A minibinder for the Ignicoccus tRNA intron endonuclease

The starting design is a 69-residue minibinder that lies against the tRNA intron endonuclease of Ignicoccus, mainly through one strand and one helix. Every structure here is modelled, and every binding outcome is a prediction drawn from that model, not a measurement.

Target sequence: MYTAYLVGDRVVVLDDAAAKDIYSKGFFGHPLGTEKPKGPEDVKAPLALSPLEALYLLETGVIEIRDITTDKSYSPEELKEIWKFMEGLEEKYLVYKELRNKGFVVRSGLKYGSDFVVYEFGPGIDHAPYVVDVLEKGTSLDPSEIVKGGRVAHGVRKRYIMAIVENGSINYVMLKWYLP

Starting binder: MSREVFEVELLRSDGEKVGELEVEFDSDADDDFIREFAEKVLDWIEAFFKSGDPEELEEIAESIKKAFQ

Predicted starting complex, target first:
């Protein structure tokens, strides 16, 4: 178990050996000192963890999270309260956790305008990732999202998943597009 | 003109596939055709969340296939 620190509203791993090991476990975190790591050996602290990554690593016992100033240890519940301003945190964490527990690598989908990009093995290893959006039941679905999924064969979003959360349950709609 | 295949799968949390739809259409199909298809797919997805009845889902999927094949 490693110690990570809450600094403001961000969680960071400050030890190089811990950062390398955490990254090697499933491409967790964003190395602030290593722009494009070629692998775990290139990773140097500080390693920034997203709120979802931090919650997952905390709940699975990989890390403890302490306040950098007071050395107070945080529970998952306390961290969720600190991050409650994030839209859809609970729903996104449910999907994040389910996919991670199934052995997928789950990273930010911000570059694709989505919640997650999901790999079977990892970035730079898989050639065709899934792009995932997390939706609550009752969210108005736009036909253009279906059309977009069907017509972006020449773009980067060939595989698209809508993960729809209702009362703690998740259902998936997976869209595939290919040329015969 | 080239043909494209669009496939939709409906999956429960445990990985159970409860519905599948595959439609082939021209890559240059007009926007109205694609929009009508998307609206029917959304109706099918809605039925999945409303009841999840495999027989109902299969009937709707077959209707979509016939309309857009």
């Amino acid at each position: 178990m490693y110690t990570a620190y809450l600094v403001g509203d961000r969680v960071v791993v400050l030890d190089d050996a811990a950062a390398k090991d955490i990254y090697s476990k499933g491409f967790f975190g964003h190395p602030l000192g290593t722009e494009k790591p070629k692998g775990p050996e290139d990773v140097k602290a500080p390693l920034a963890l997203s709120p979802l990554e931090a919650l997952y690593l905390l709940e699975t016992g990989v890390i403890e999270i302490r306040d950098i100033t007071t050395d107070k240890s945080y529970s998952p519940e306390e961290l969720k309260e600190i991050w409650k301003f994030m839209e859809g945190l609970e729903e996104k964490y449910l999907v994040y956790k389910e996919l991670r527990n199934k052995g997928f690598v789950v990273r930010s989908g911000l570059k694709y305008g989505s919640d997650f990009v999901v790999y079977e093995f990892g970035p730079g290893i898989d050639h065709a990732p899934y792009v995932v959006d997390v939706l609550e039941k009752g969210t108005s679905l736009d036909p253009s999202e279906i059309v977009k999924g069907g017509r972006v064969a020449h773009g980067v979003r060939k595989r698209y998943i809508m993960a729809i959360v209702e009362n703690g349950s998740i259902n998936y709609v997976m869209l595939k597009w290919y040329l015969p | 003109m080239s043909r494209e295949v669009f496939e939709v799968e409906l999956l429960r949390s445990d990985g159970e596939k409860v519905g599948e739809l595959e439609v082939e259409f021209d890559s240059d199909a007009d926007d109205d055709f694609i929009r009508e298809f998307a609206e029917k797919v959304l109706d099918w997805i809605e039925a999945f969340f409303k009841s999840g009845d495999p027989e109902e889902l299969e009937e709707i999927a077959e209707s979509i296939k016939k309309a857009f094949q």

The binder's first strand pairs with a target strand, its V5, E7, E9 and L11 making backbone hydrogen bonds to target Y178, K176, M174 and Y172. In the following loop, binder S13 bonds to target E98, K102 and I170. Alongside, the binder's first helix runs from target V147 and P143 across to V173 and I164.

The first candidate is E24K, on the binder's second strand, where the glutamate only grazes target P180. The variant is predicted to bind more tightly than the start and becomes the current lead. K24 finds no steady partner, while target Y178 trades its hydrogen bond from binder E22 to E7. The benefit may come from reducing the binder's considerable negative charge.

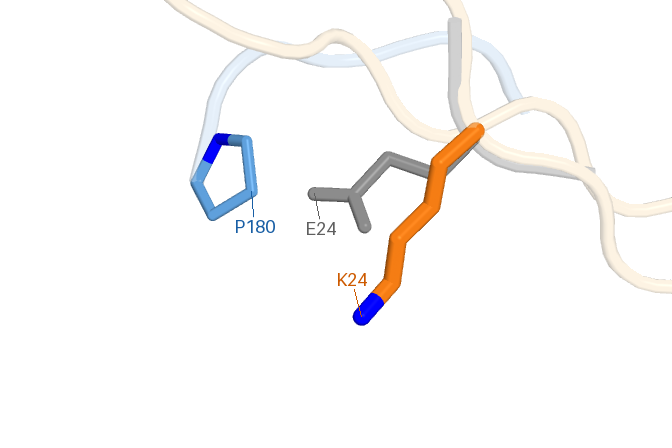
E24K near target P180, with the old side chain gray, the new one orange and target residues blue. Throughout, dashed lines are the polar contacts of just the one model drawn; the discussion ignores those that don't recur across predictions.

Next, F49Y alters a helix residue that rests against target K137, I164 and N171. The mutation is a predicted setback for binding. Tyrosine keeps the first two contacts but loses N171, suggesting that the added hydroxyl is awkward to accommodate.

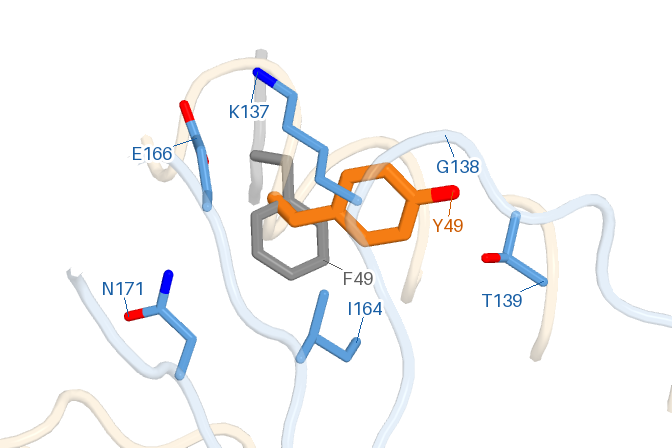
F49Y with target K137, I164 and N171.

L11M changes a first-strand leucine that both pairs with target Y172 and leans on it. Under this mutation, predicted affinity goes down. The backbone bond survives but the packing against Y172 does not, so branched leucine probably fits this surface better than flexible methionine.

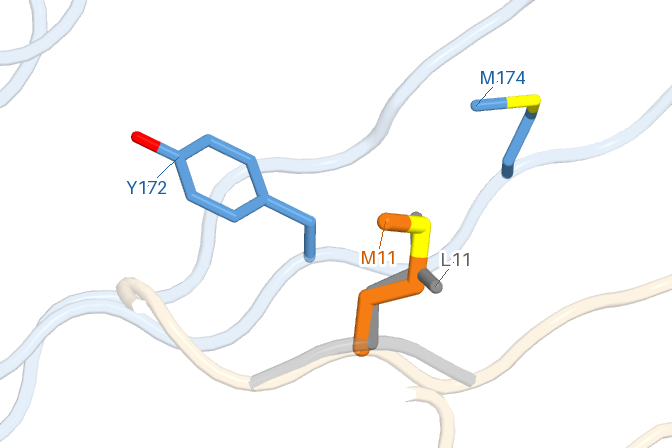
L11M beside target Y172 and M174.

On the same strand, F6Q replaces a ring that contacts target G150, L175 and W177. In the model, this variant seems to bind less strongly than the current lead. Glutamine retains only W177, and a polar amide is likely a poor substitute on such a nonpolar patch.

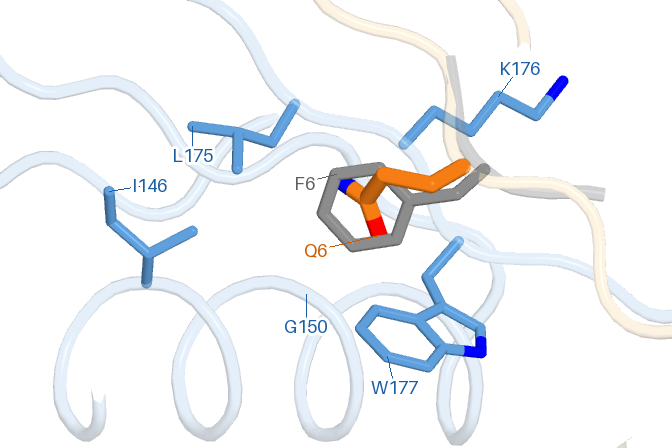
F6Q with target G150, L175 and W177.

E9Q neutralizes a strand residue that pairs with target M174 and lies against it. Computationally, the candidate compares favorably with the current lead, and the mutation is kept. Q9 holds the backbone bond but loses the packing, so removal of the charge is a likelier explanation than a closer fit.

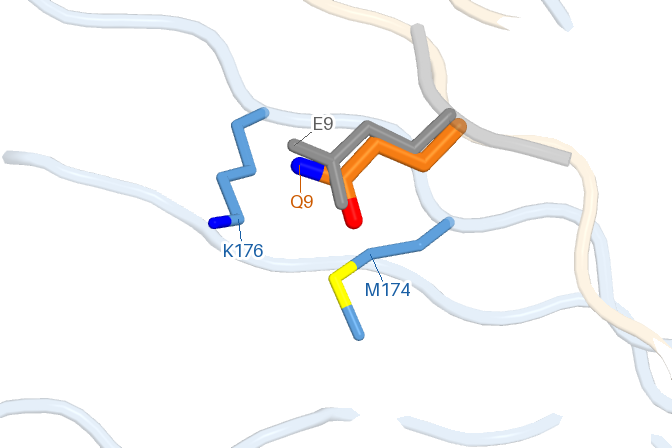
E9Q near target M174 and K176.

E22K reverses a charge on the second strand, where the glutamate now just brushes target Y178. The prediction is a loss in affinity. Lysine is equally peripheral, and elsewhere binder E4 and V41 lose contact with target G150 and I146, respectively. The local contacts offer no clear explanation.

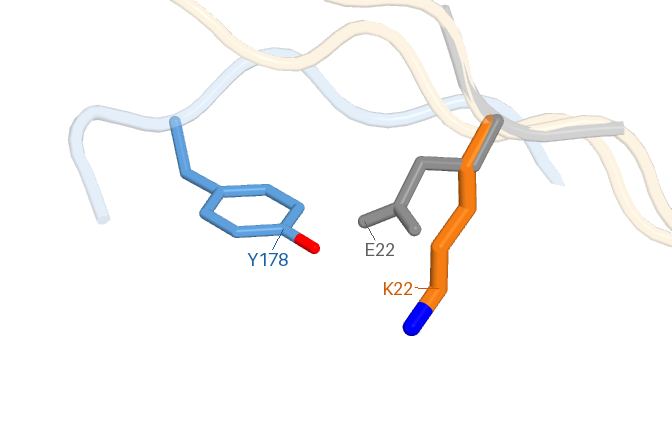
E22K beside target Y178.

A38G removes a helix methyl group that sits against target P143, I146 and V147. The modelled complex is tighter than that of the current lead, so A38G joins E24K/E9Q. Glycine only skims P143 and V147, but binder F25 now reaches target V147 and binder I34 reaches target S144. Glycine usually costs helix stability, yet here it may let the surrounding side chains settle closer to the target.

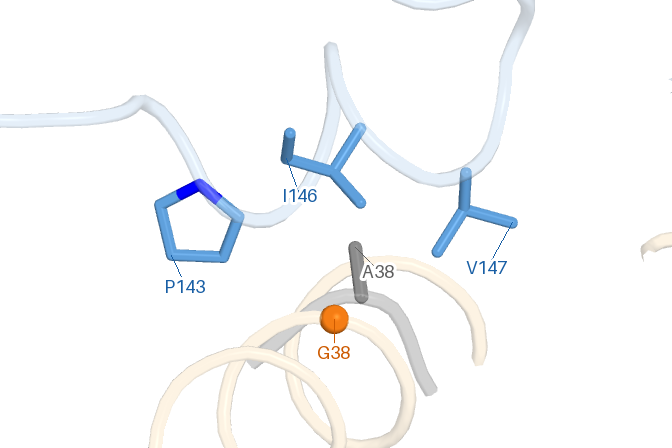
A38G facing target P143, I146 and V147.

Q9L returns to the strand position whose glutamine makes only a backbone bond to target M174. Introduced into this binder, it is predicted to be neutral, and Q9 stays. Leucine keeps that bond and adds no packing of its own, so a hydrophobic side chain apparently has little to gain here.

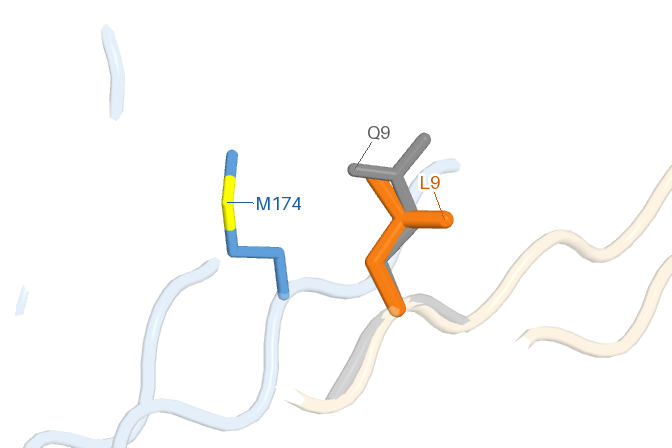
Q9L beside target M174.

G38S puts a small polar side chain where glycine lightly touches target P143 and V147. Predicted affinity drops sharply. Serine contacts both and even hydrogen bonds to the P143 backbone, but the contacts that binder F25 and I34 gained with glycine disappear, as does that of binder F6 with target I146. The new bond seems to come at the expense of the wider fit.

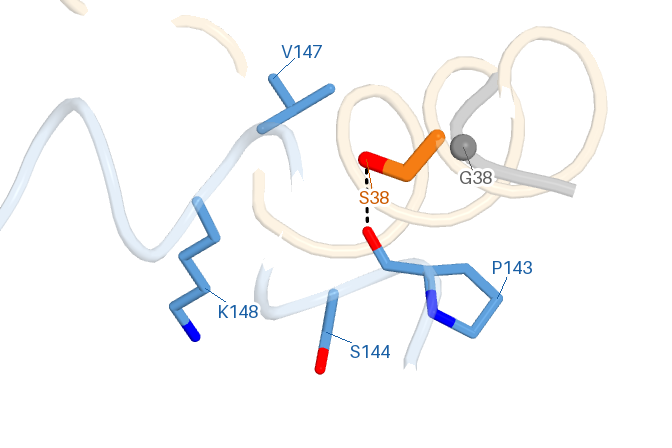
G38S with target P143, S144 and V147.

L11F/L42Q changes both the strand leucine lying on target Y172 and M174 and the helix leucine nestled against target L141, P143 and I146. This variant appears, in the model, to bind far less strongly than the current lead. F11 preserves its predecessor's contacts, whereas Q42 bonds to the L141 backbone and gives up packing with L141 and I146. Lost hydrophobic contact at position 42 is the likelier cause, though neither mutation is tested alone.

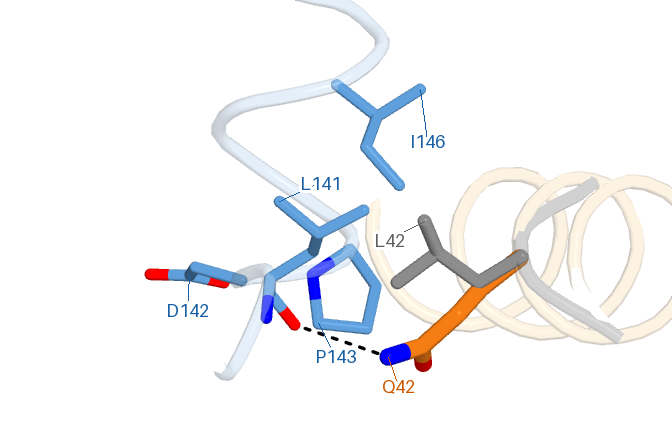
L42Q among target L141, P143 and I146.

V8L/I34N enlarges a strand valine touching target L175 and replaces a helix isoleucine touching target S144, V147 and K148. The computed binding compares very unfavorably with the current lead. L8 still meets L175, while N34 loses K148, and binder F6 and F25 slip off target I146 and V147. Asparagine may cover this target helix poorly, but the bulkier leucine could also disturb the fit.

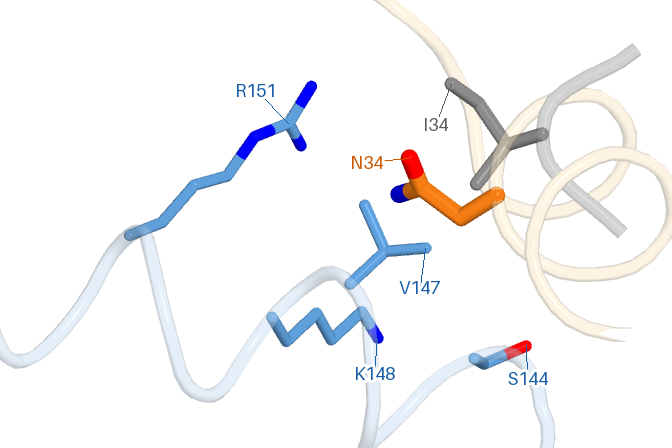
I34N with target S144, V147 and K148.

Q9N shortens the side chain of the residue paired with target M174. The model gives essentially no change in affinity, and Q9 is retained. The backbone bond persists. With glutamine, leucine and asparagine all comparable, this position seems to prefer an uncharged residue while caring little about its shape.

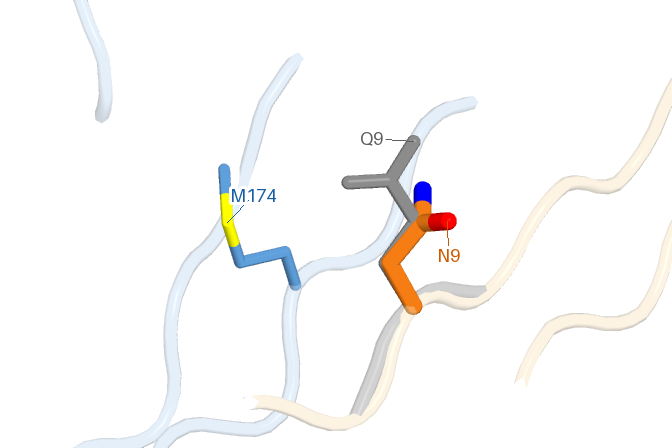
Q9N beside target M174.

F37E puts an acid in place of a helix ring that covers target V147. The resulting complex is predicted to be much weaker than that of the current lead. Glutamate makes no lasting contact with the target, consistent with V147 needing a nonpolar neighbor.

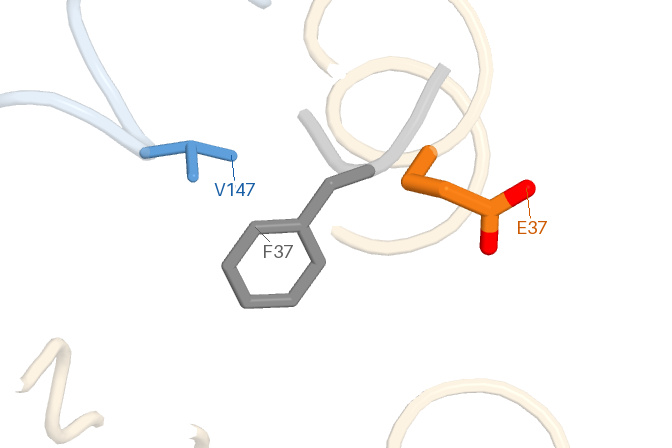
F37E near target V147.

E22K comes up again, now in a lead that carries G38 and whose E22 hydrogen bonds to target Y178. In this setting it is a neutral change for predicted binding and is not adopted. Lysine also bonds to Y178. Since it helps in neither background, making the binder more positive is evidently not enough in itself.

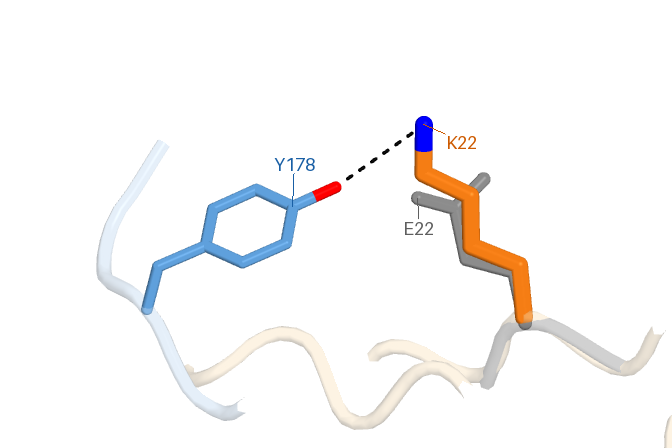
E22K with target Y178.

V5I adds a carbon to the strand residue that pairs with target Y178 and contacts both it and P180. Expected affinity holds steady, so V5 remains. Isoleucine keeps Y178 but loses P180, and new polar contacts elsewhere, including a salt bridge from binder E4 to target K148, bring no net benefit.

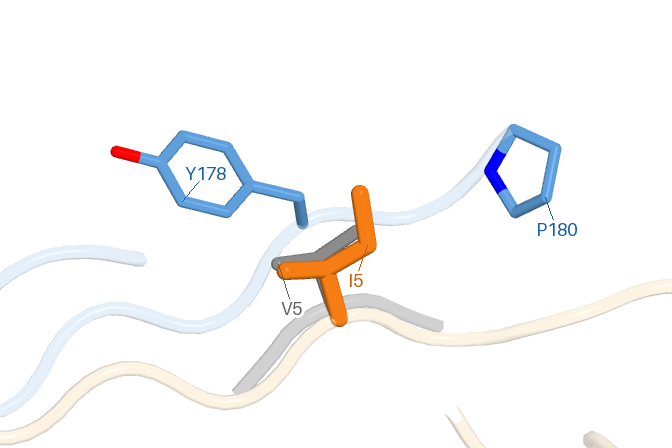
V5I beside target Y178 and P180.

D14S/F49L alters a loop aspartate at the fringe of target K102 and the helix phenylalanine, which now contacts target I164 and N171. The modelled variant seems to bind more strongly than the current lead, and both mutations are kept. S14 stays marginal, while L49 touches target K137 as well as I164 and N171. Leucine may fit better, or shedding another negative charge may help; the two effects cannot be separated.

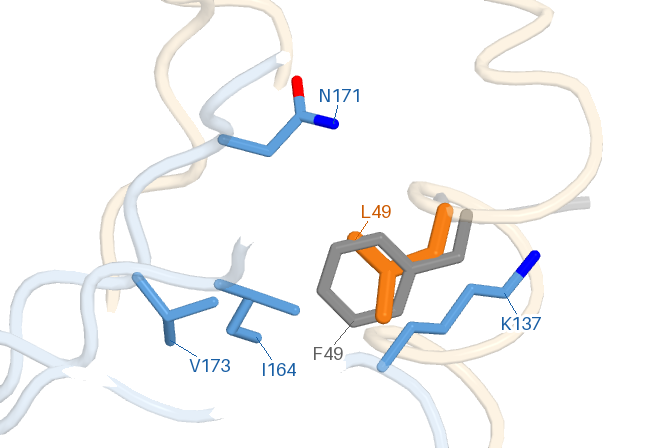
F49L with target K137, I164 and N171.

R12L/G38V replaces a strand arginine that hydrogen bonds to target N171, along with the glycine skimming target P143 and V147. Computationally, it binds less well than the current lead. L12 loses the hydrogen bond, and V38 presses against target P143, I146 and V147 while binder F6 loses the latter two. Valine may act as a spacer, though the lost arginine bond could matter too. The penalty is smaller than with serine, so bulk alone is unlikely to explain position 38.

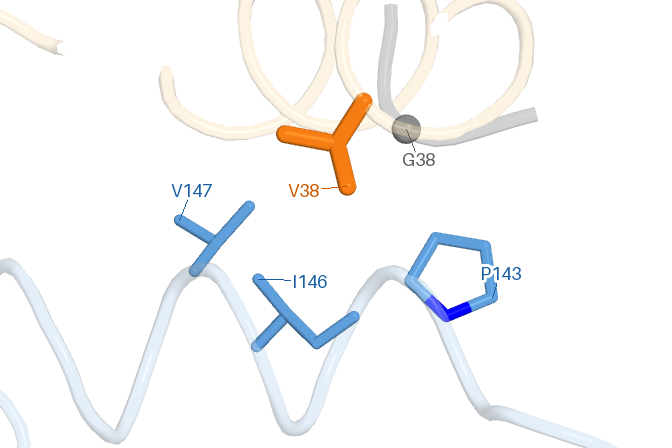
G38V facing target P143, I146 and V147.

The best design is therefore E9Q/D14S/E24K/A38G/F49L, which has a confidently modelled interface and is predicted to bind far better than the start.

Final binder: MSREVFEVQLLRSSGEKVGELEVKFDSDADDDFIREFGEKVLDWIEAFLKSGDPEELEEIAESIKKAFQ

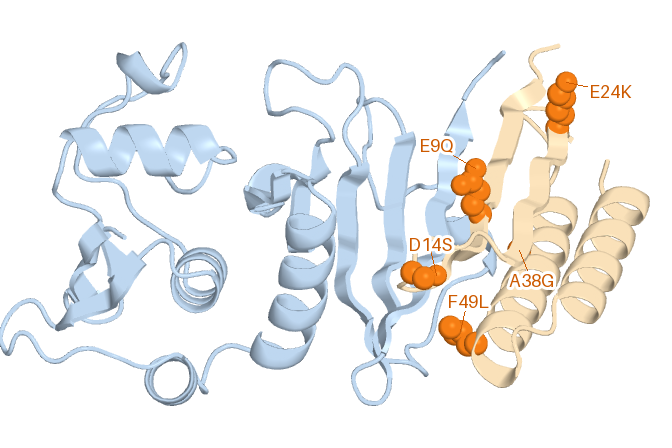
The final complex, with the target pale blue, the binder pale orange and side chains that differ from the start as orange spheres.

Against this target, the predictions favor a strand that pairs through binder positions 5, 7, 9 and 11 with the target stretch from Y178 to Y172. It does best with a large nonpolar group such as phenylalanine at 6, an uncharged residue at 9 and leucine rather than methionine at 11. Binder R12 and S13 add hydrogen bonds at its end, though neither is tested alone.

On the helix, the predictions favor hydrophobic I34, F37 and L42 around target P143, I146 and V147, with glycine at 38 apparently leaving room for a close approach. Leucine at 49 does well in company with S14, whereas tyrosine there is unfavorable. Replacing acidic residues helps predicted binding at 9 and 24, but not at 22. The main thing to avoid is a polar or charged side chain at binder position 34, 37, 38 or 42: every candidate carrying one is predicted to bind far worse, even when it gains a hydrogen bond.